# A minibinder against a TetR-type helix-turn-helix protein

The target was an HTH TetR-type domain-containing protein from Hyphomicrobiales, possibly represented here by a single domain. TetR-family proteins typically regulate transcription by binding DNA.

Target sequence: MPDLLDPERTSPRQARARQTVAILFEATAQLLERADHGAVTTNHIAERAGFSIGTLYRYFSGKSALFKAMAIHEMDRHEREICAALAGTRADRVGDIVRLAIRPTLRPFEGRPAVRRALLKAAFDSPELGLRYERMVTRISRALVEAVAAKALDAPRRPTPEAEFIMLRGVVGAIRSDVLFGGGRVGTPDFEEALVDAVSAYFTR

The starting binder was a helical design of 82 residues: SEEERERLERELREVAAEYERLTFAREDRLLAEAAARGPEALAAAEAEIDAVQDDEETRRKMTPEERELLDRMQRLEDRLDR

Co-folded model of the target and the binder:
Amino acid sequence: MPDLLDPERTSPRQARARQTVAILFEATAQLLERADHGAVTTNHIAERAGFSIGTLYRYFSGKSALFKAMAIHEMDRHEREICAALAGTRADRVGDIVRLAIRPTLRPFEGRPAVRRALLKAAFDSPELGLRYERMVTRISRALVEAVAAKALDAPRRPTPEAEFIMLRGVVGAIRSDVLFGGGRVGTPDFEEALVDAVSAYFTR
Amino acid sequence: SEEERERLERELREVAAEYERLTFAREDRLLAEAAARGPEALAAAEAEIDAVQDDEETRRKMTPEERELLDRMQRLEDRLDR
């Protein structure tokens, strides 16, 4: 299943599967943003996507498997987006470089808060997703430290291993708290700036 | 119970794997037969496989084994949603 989302490894069957999976993910996102109380079913998803239920079950054993696959897809896209931005930036100030990791973390589903909430809940209830999350955050944190070291003019310090572990996990923790239990912070400039300041401090203080 | 949920999820994964195997094997056979007839036949078979179809048409094309697996998957998911 992971290879179905990799454009560099596409056979004709895999190309068809990738298209079908993408349509199922989009239908699911649309239903989650419209659902009054989260009564999204595989029958609703298949109907919205324009597929039979039999087609949906060729790719996903059920709603839980589909949400898990969406979460994995989003984590992979998120990591690639941030790491590419860090590698390609011409920014030379710690705060500007740090923001490249933080801003995309604030809006991982194109501003779909109900989708973000549903996939966050799925991620924290699954040991498999927990391990993927840990791998993703470790890679992004390493990429951030290396980008600052290579490019920043105002970074007198390299974070300790403990600081590297904490810096982005703290960001995600604050976002999770707001998304699941608050909020209104995630969409504000003040919240973004506070997160940038907190992470930047590990490089400057 | 948590133990019952885990058993149902394992069974669902097993049934889903067999359903996937059977449906793709049927498609592979159709594509191979079409390829033997030539590129126009292959293109038509690929278009038919890719076509959006309702539940009645999809079930009509299934073998009895595929239909039983599908029905079983839906029953297992209904139980897991409780």

The site on the target included Arg13 and Arg16 and a stretch of helix and loop from Gly50 to Ser64, containing Tyr57 and Arg58. All structures and binding effects described here came from computation rather than measurement. Each candidate was compared with the baseline, the best design up to that point.

## Helix 1 and the region after helix 2

Once Phe24Lys/Ile49Val was introduced, the predicted interaction with the target weakened. The binder's Phe24 had rested against target Arg13 and Arg58, while its Ile49 only grazed target Arg16. The candidate could not be placed reliably. A lysine between arginines might be repelled, but the two edits could not be judged separately.

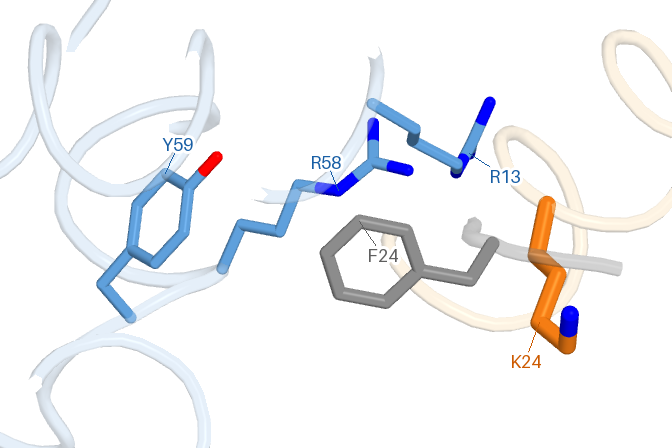
Phe24Lys beside target Arg13, Arg58 and Tyr59, with the old side chain gray, the new one orange and target residues blue. Throughout, dashed lines are the polar contacts of just the one model drawn; the text goes by what most predictions agree on, which may be fewer bonds.

Tyr19His was a large predicted loss for binding. The binder's tyrosine had hydrogen-bonded to the backbone of target Gly54 and lain against Gly54, Tyr57 and Arg58. With histidine, no dependable complex emerged. The smaller ring probably could neither cover that surface nor reach the backbone.

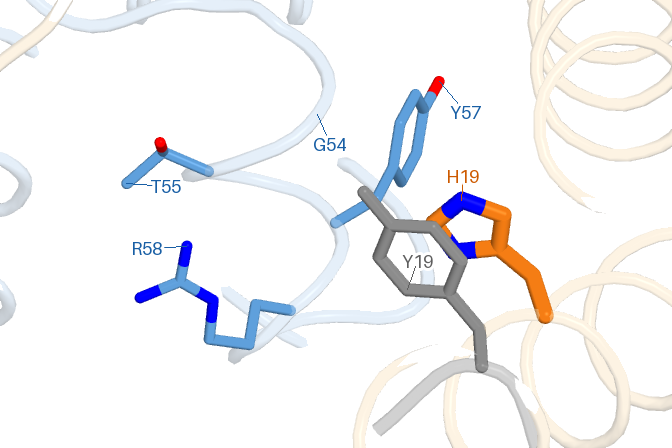
Tyr19His with target Gly54, Thr55, Tyr57 and Arg58.

Against the baseline, Gln53Asn left predicted affinity about the same. The binder's loop glutamine had brushed target Phe51 and Ser52, and asparagine still brushed Ser52. Shortening so lightly engaged an amide apparently cost little. The edit was not kept.

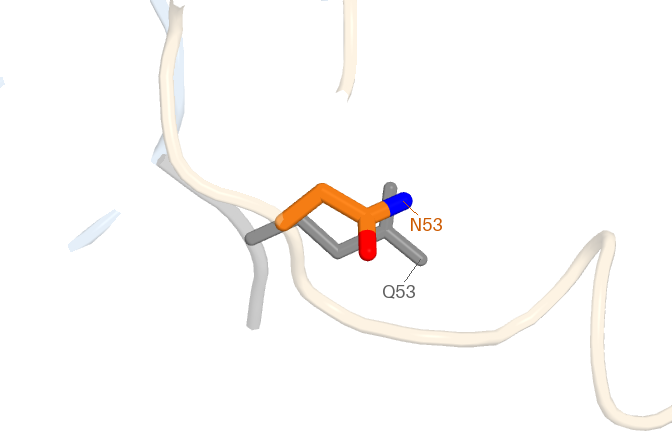
Gln53Asn, with no target residue near enough to be drawn.

Given Glu20Asp, the model expected greatly diminished binding. The binder's Glu20 had made only glancing contact with target Met1 and Arg58, yet the candidate's placement became uncertain. The contacts did not explain this, although aspartate generally suits a helix less well than glutamate.

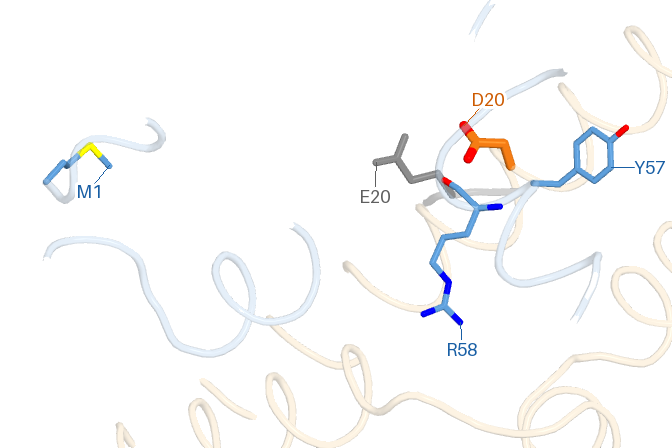
Glu20Asp with target Met1, Tyr57 and Arg58.

## Helix 4 and the target's Tyr57

Once Met73Ile was introduced, the modelled interaction weakened. The binder's methionine had lain against target Tyr57 and Ser61, and isoleucine gave no trustworthy arrangement. A flexible, unbranched chain may follow this surface better than one that branches next to the backbone.

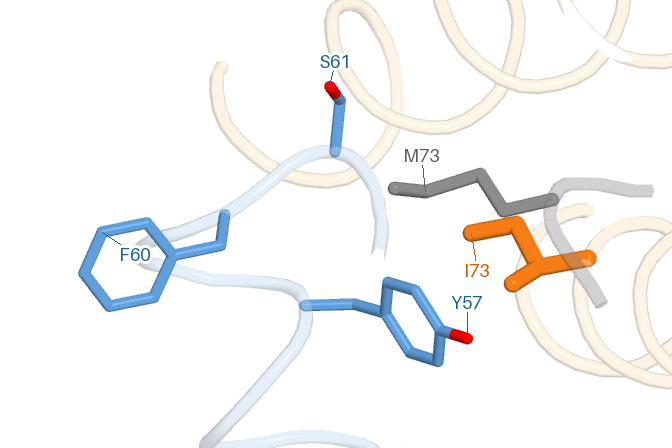
Met73Ile with target Tyr57, Phe60 and Ser61.

Leu70Phe was a heavy loss for predicted binding. The binder's leucine had nestled against target Gly54 and Tyr57, whereas the candidate had no reliable docking position. Both side chains are hydrophobic, so the likelier problem was fit: a rigid ring may have crowded a space that suited leucine.

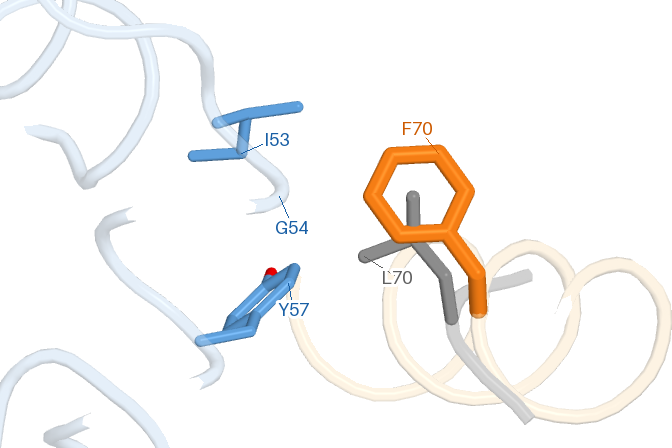
Leu70Phe with target Ile53, Gly54 and Tyr57.

## The arginine patch and contacts across the site

Relative to the baseline, Ile49Glu raised predicted affinity. Like isoleucine, the glutamate only skimmed target Arg16. The new contacts appeared elsewhere: binder Thr23 hydrogen-bonded to target Arg58, and binder Glu27 gained a salt bridge with target Arg16. A long polar side chain may have let this region settle better against the arginines. This candidate became the baseline.

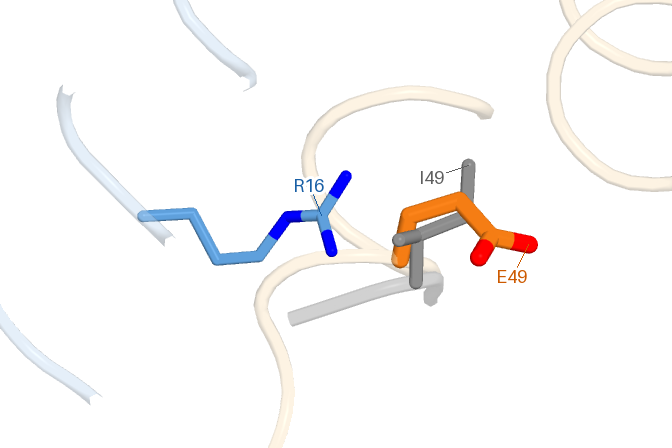
Ile49Glu beside target Arg16.

Given Tyr19Gln/Asp50Asn, the model expected far poorer binding. The edits removed the binder's ring next to target Gly54, Tyr57 and Arg58, along with the charge that formed a salt bridge to target Arg16. No convincing complex remained. Either loss could have been responsible.

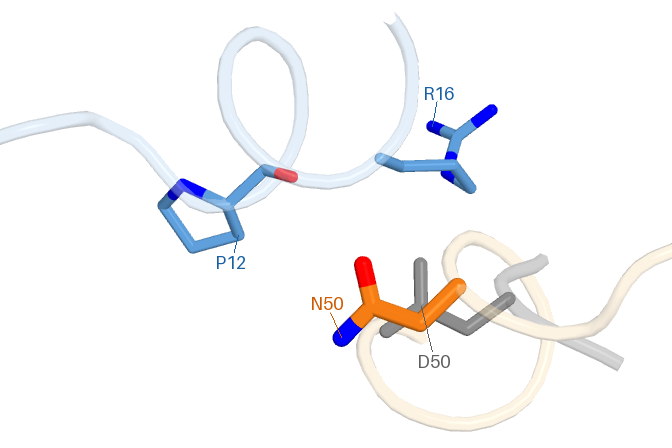
Asp50Asn with target Pro12 and Arg16, the variant laid onto the earlier design's pose.

Once Glu49Thr was introduced, the predicted interaction weakened sharply. The binder's glutamate had scarcely met target Arg16, so lost direct contact hardly explained why the candidate could not be confidently placed. Threonine is short and branches near the backbone, which may have disturbed helix 2.

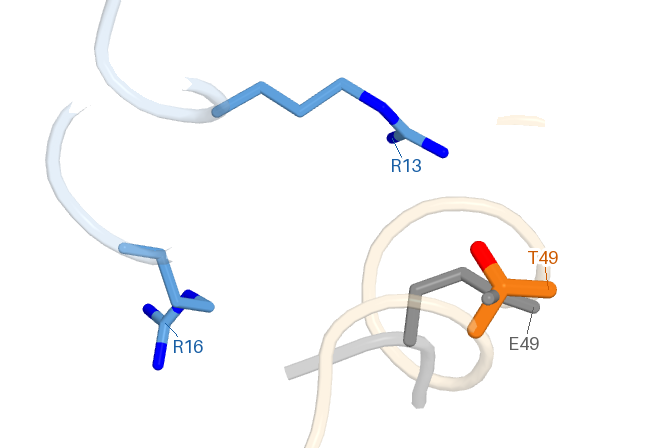
Glu49Thr with target Arg13 and Arg16.

Gln53Asn/Leu70Gln was a large predicted loss for binding, and it left the binder's position unresolved. In this baseline, binder Gln53 shared a backbone hydrogen bond with target Ser52, and binder Leu70 sat against target Gly54 and Tyr57. Since Gln53Asn alone had been neutral, suspicion fell on putting a polar amide in leucine's place, although that earlier comparison used a different baseline.

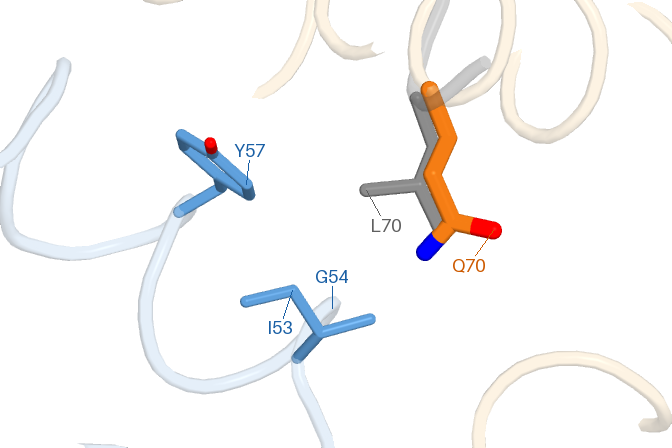
Leu70Gln with target Ile53, Gly54 and Tyr57, the variant laid onto the earlier design's pose.

Compared with the baseline, Glu27Tyr/Glu77Met greatly lowered predicted affinity. Binder Glu27 had formed salt bridges with target Arg16 and Arg58. Binder Glu77 had touched target Gly62 and hydrogen-bonded to Tyr57 and the Lys63 backbone. With both carboxylates gone, no reliable complex was found, and neither edit could be singled out.

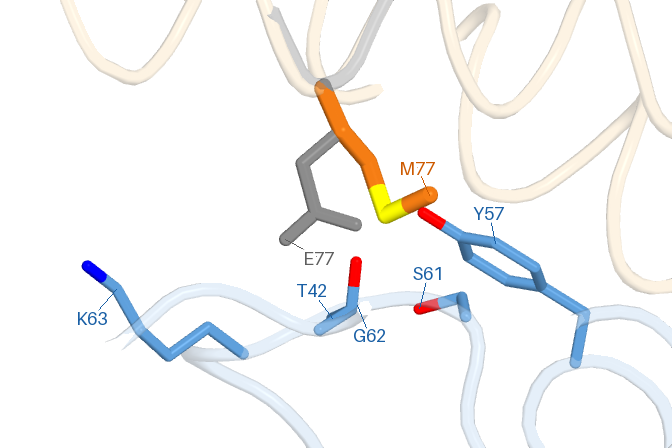
Glu77Met with target Thr42, Tyr57, Ser61, Gly62 and Lys63, the variant laid onto the earlier design's pose.

Given Glu27Leu, the model expected diminished binding. The salt bridges to target Arg16 and Arg58 gave way to faint contact. Binder Thr23 also lost its hydrogen bond to target Arg58, and binder Arg26 now lay close to that same positive residue. The glutamate had probably both held the target's arginines and offset the binder's own nearby charge.

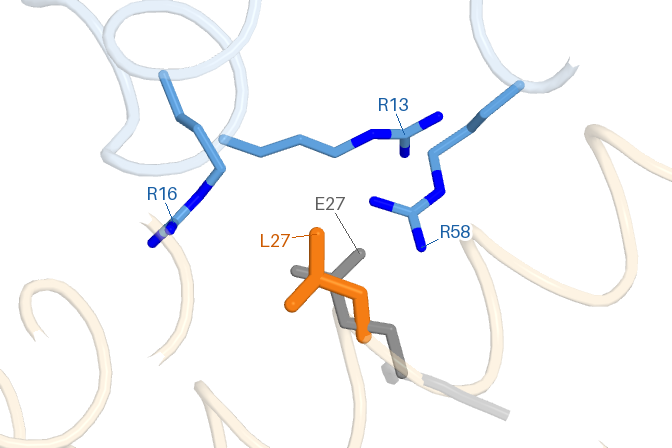
Glu27Leu with target Arg13, Arg16 and Arg58.

Once Glu49Gln was introduced, the predicted interaction persisted essentially unaltered. Glutamine grazed target Arg16 as glutamate had, although binder Asp55 lost its packing against target Ser52. Set beside the isoleucine and threonine results, this suggested that a long, polar side chain mattered more here than negative charge. The baseline kept Glu49.

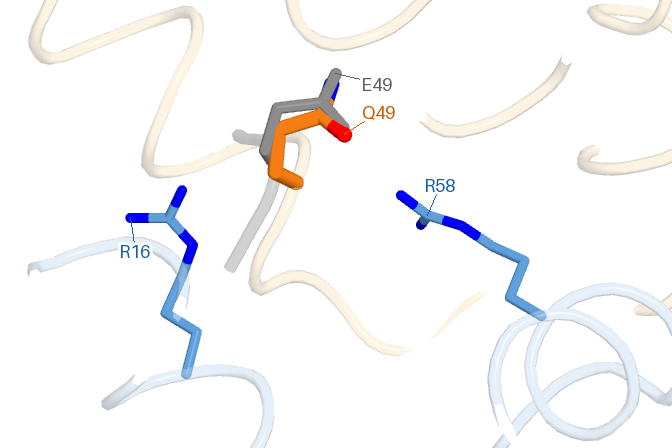
Glu49Gln with target Arg16 and Arg58.

## Around the target's Ile53 to Lys63

Leu12Lys was a predicted gain for binding. The binder's lysine lay against target Ser61 just as leucine had, and binder Glu49 now pressed more closely on target Arg16. Lysine can pack with its hydrocarbon stem while exposing its charge to water, which may suit an edge position, but the contacts did not fully explain the gain. The edit joined Ile49Glu in the baseline.

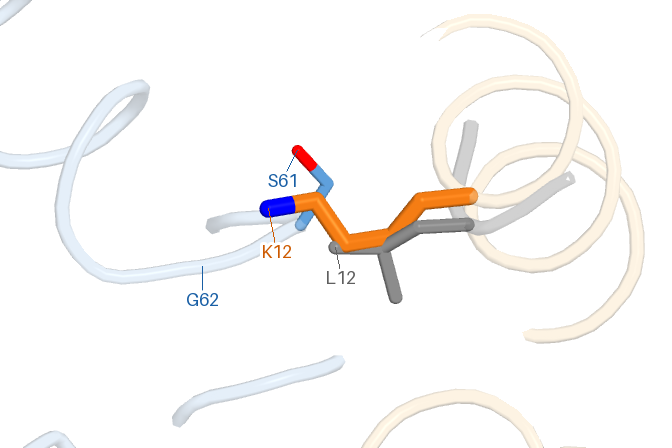
Leu12Lys with target Ser61 and Gly62.

Against that baseline, Glu77Asp lowered predicted affinity. The binder's glutamate had touched target Gly62 and hydrogen-bonded to the Lys63 backbone. Aspartate instead packed against and hydrogen-bonded to target Tyr57. The charge was unchanged, so the shorter reach probably cost the more useful contacts.

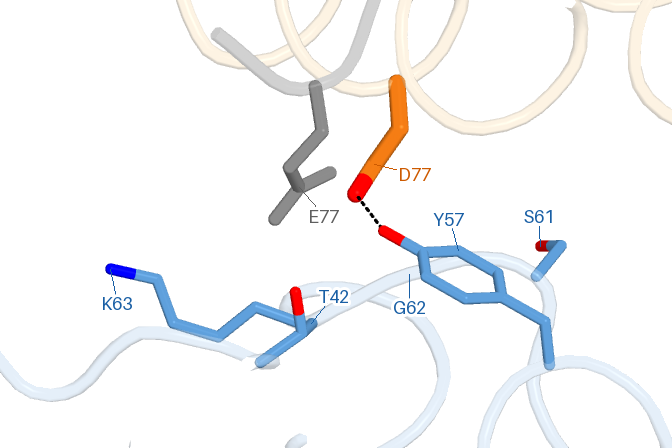
Glu77Asp with target Thr42, Tyr57, Ser61, Gly62 and Lys63.

Given Glu20Gln/Asp55Glu, the model expected improved binding. Where binder Glu20 had only brushed target Arg58, glutamine packed against it and hydrogen-bonded to the target's Tyr57 backbone, plausibly because an amide can donate a hydrogen bond. Binder Glu55 kept aspartate's contact with target Ser52 and its bond to the Ile53 backbone, and added packing against Ile53. The net gain came despite binder Gln53 and Thr58 losing their hydrogen bonds to target Ser52. Both edits were kept, with their separate contributions unknown.

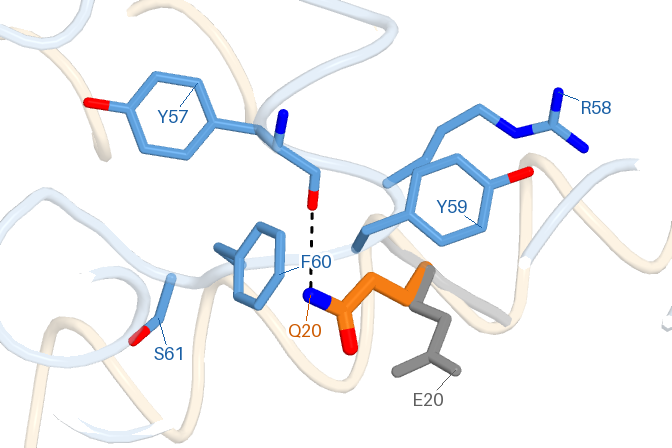
Glu20Gln with target Tyr57, Arg58, Tyr59, Phe60 and Ser61.

## The whole interface

The best design carried Leu12Lys/Glu20Gln/Ile49Glu/Asp55Glu. It was predicted to bind far better than the starting design, with a confidently modelled interface.

Final sequence: SEEERERLEREKREVAAEYQRLTFAREDRLLAEAAARGPEALAAAEAEEDAVQDEEETRRKMTPEERELLDRMQRLEDRLDR

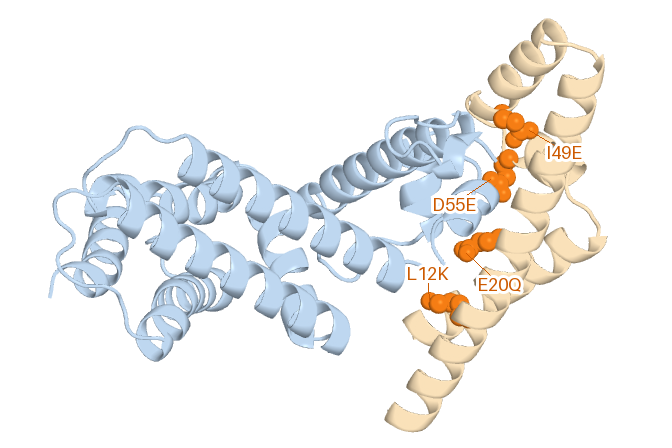
The final complex, with the target pale blue, the binder pale orange and side chains that differ from the start as orange spheres.

## What this target wants from a binder

The predictions favored a close fit around the target's Gly54, Tyr57 and Arg58. On the binder, this meant tyrosine at 19 for its ring and backbone hydrogen bond, leucine at 70 and flexible methionine at 73. A smaller ring at 19, a bulkier side chain at 70 and branching at 73 were all disfavored.

Facing target Arg13, Arg16 and Arg58, the favored design presented the acids Glu27, Asp28 and Asp50, with Phe24 packed alongside. Of these, only Glu27 was edited alone, and its charge appeared important. Binder position 49 did best with long, polar glutamate or glutamine, and worse with isoleucine or threonine.

Elsewhere, the predictions favored side chains long enough to reach the target's backbone: binder Glu77 for Lys63 and, as a pair, binder Gln20 and Glu55 for Tyr57 and Ile53. Lysine was preferred to leucine at binder position 12, while position 53 tolerated either amide. Shortening to aspartate at 20 or 77 was best avoided, and positions 20 and 49 showed that even a residue with little direct contact could strongly affect predicted binding.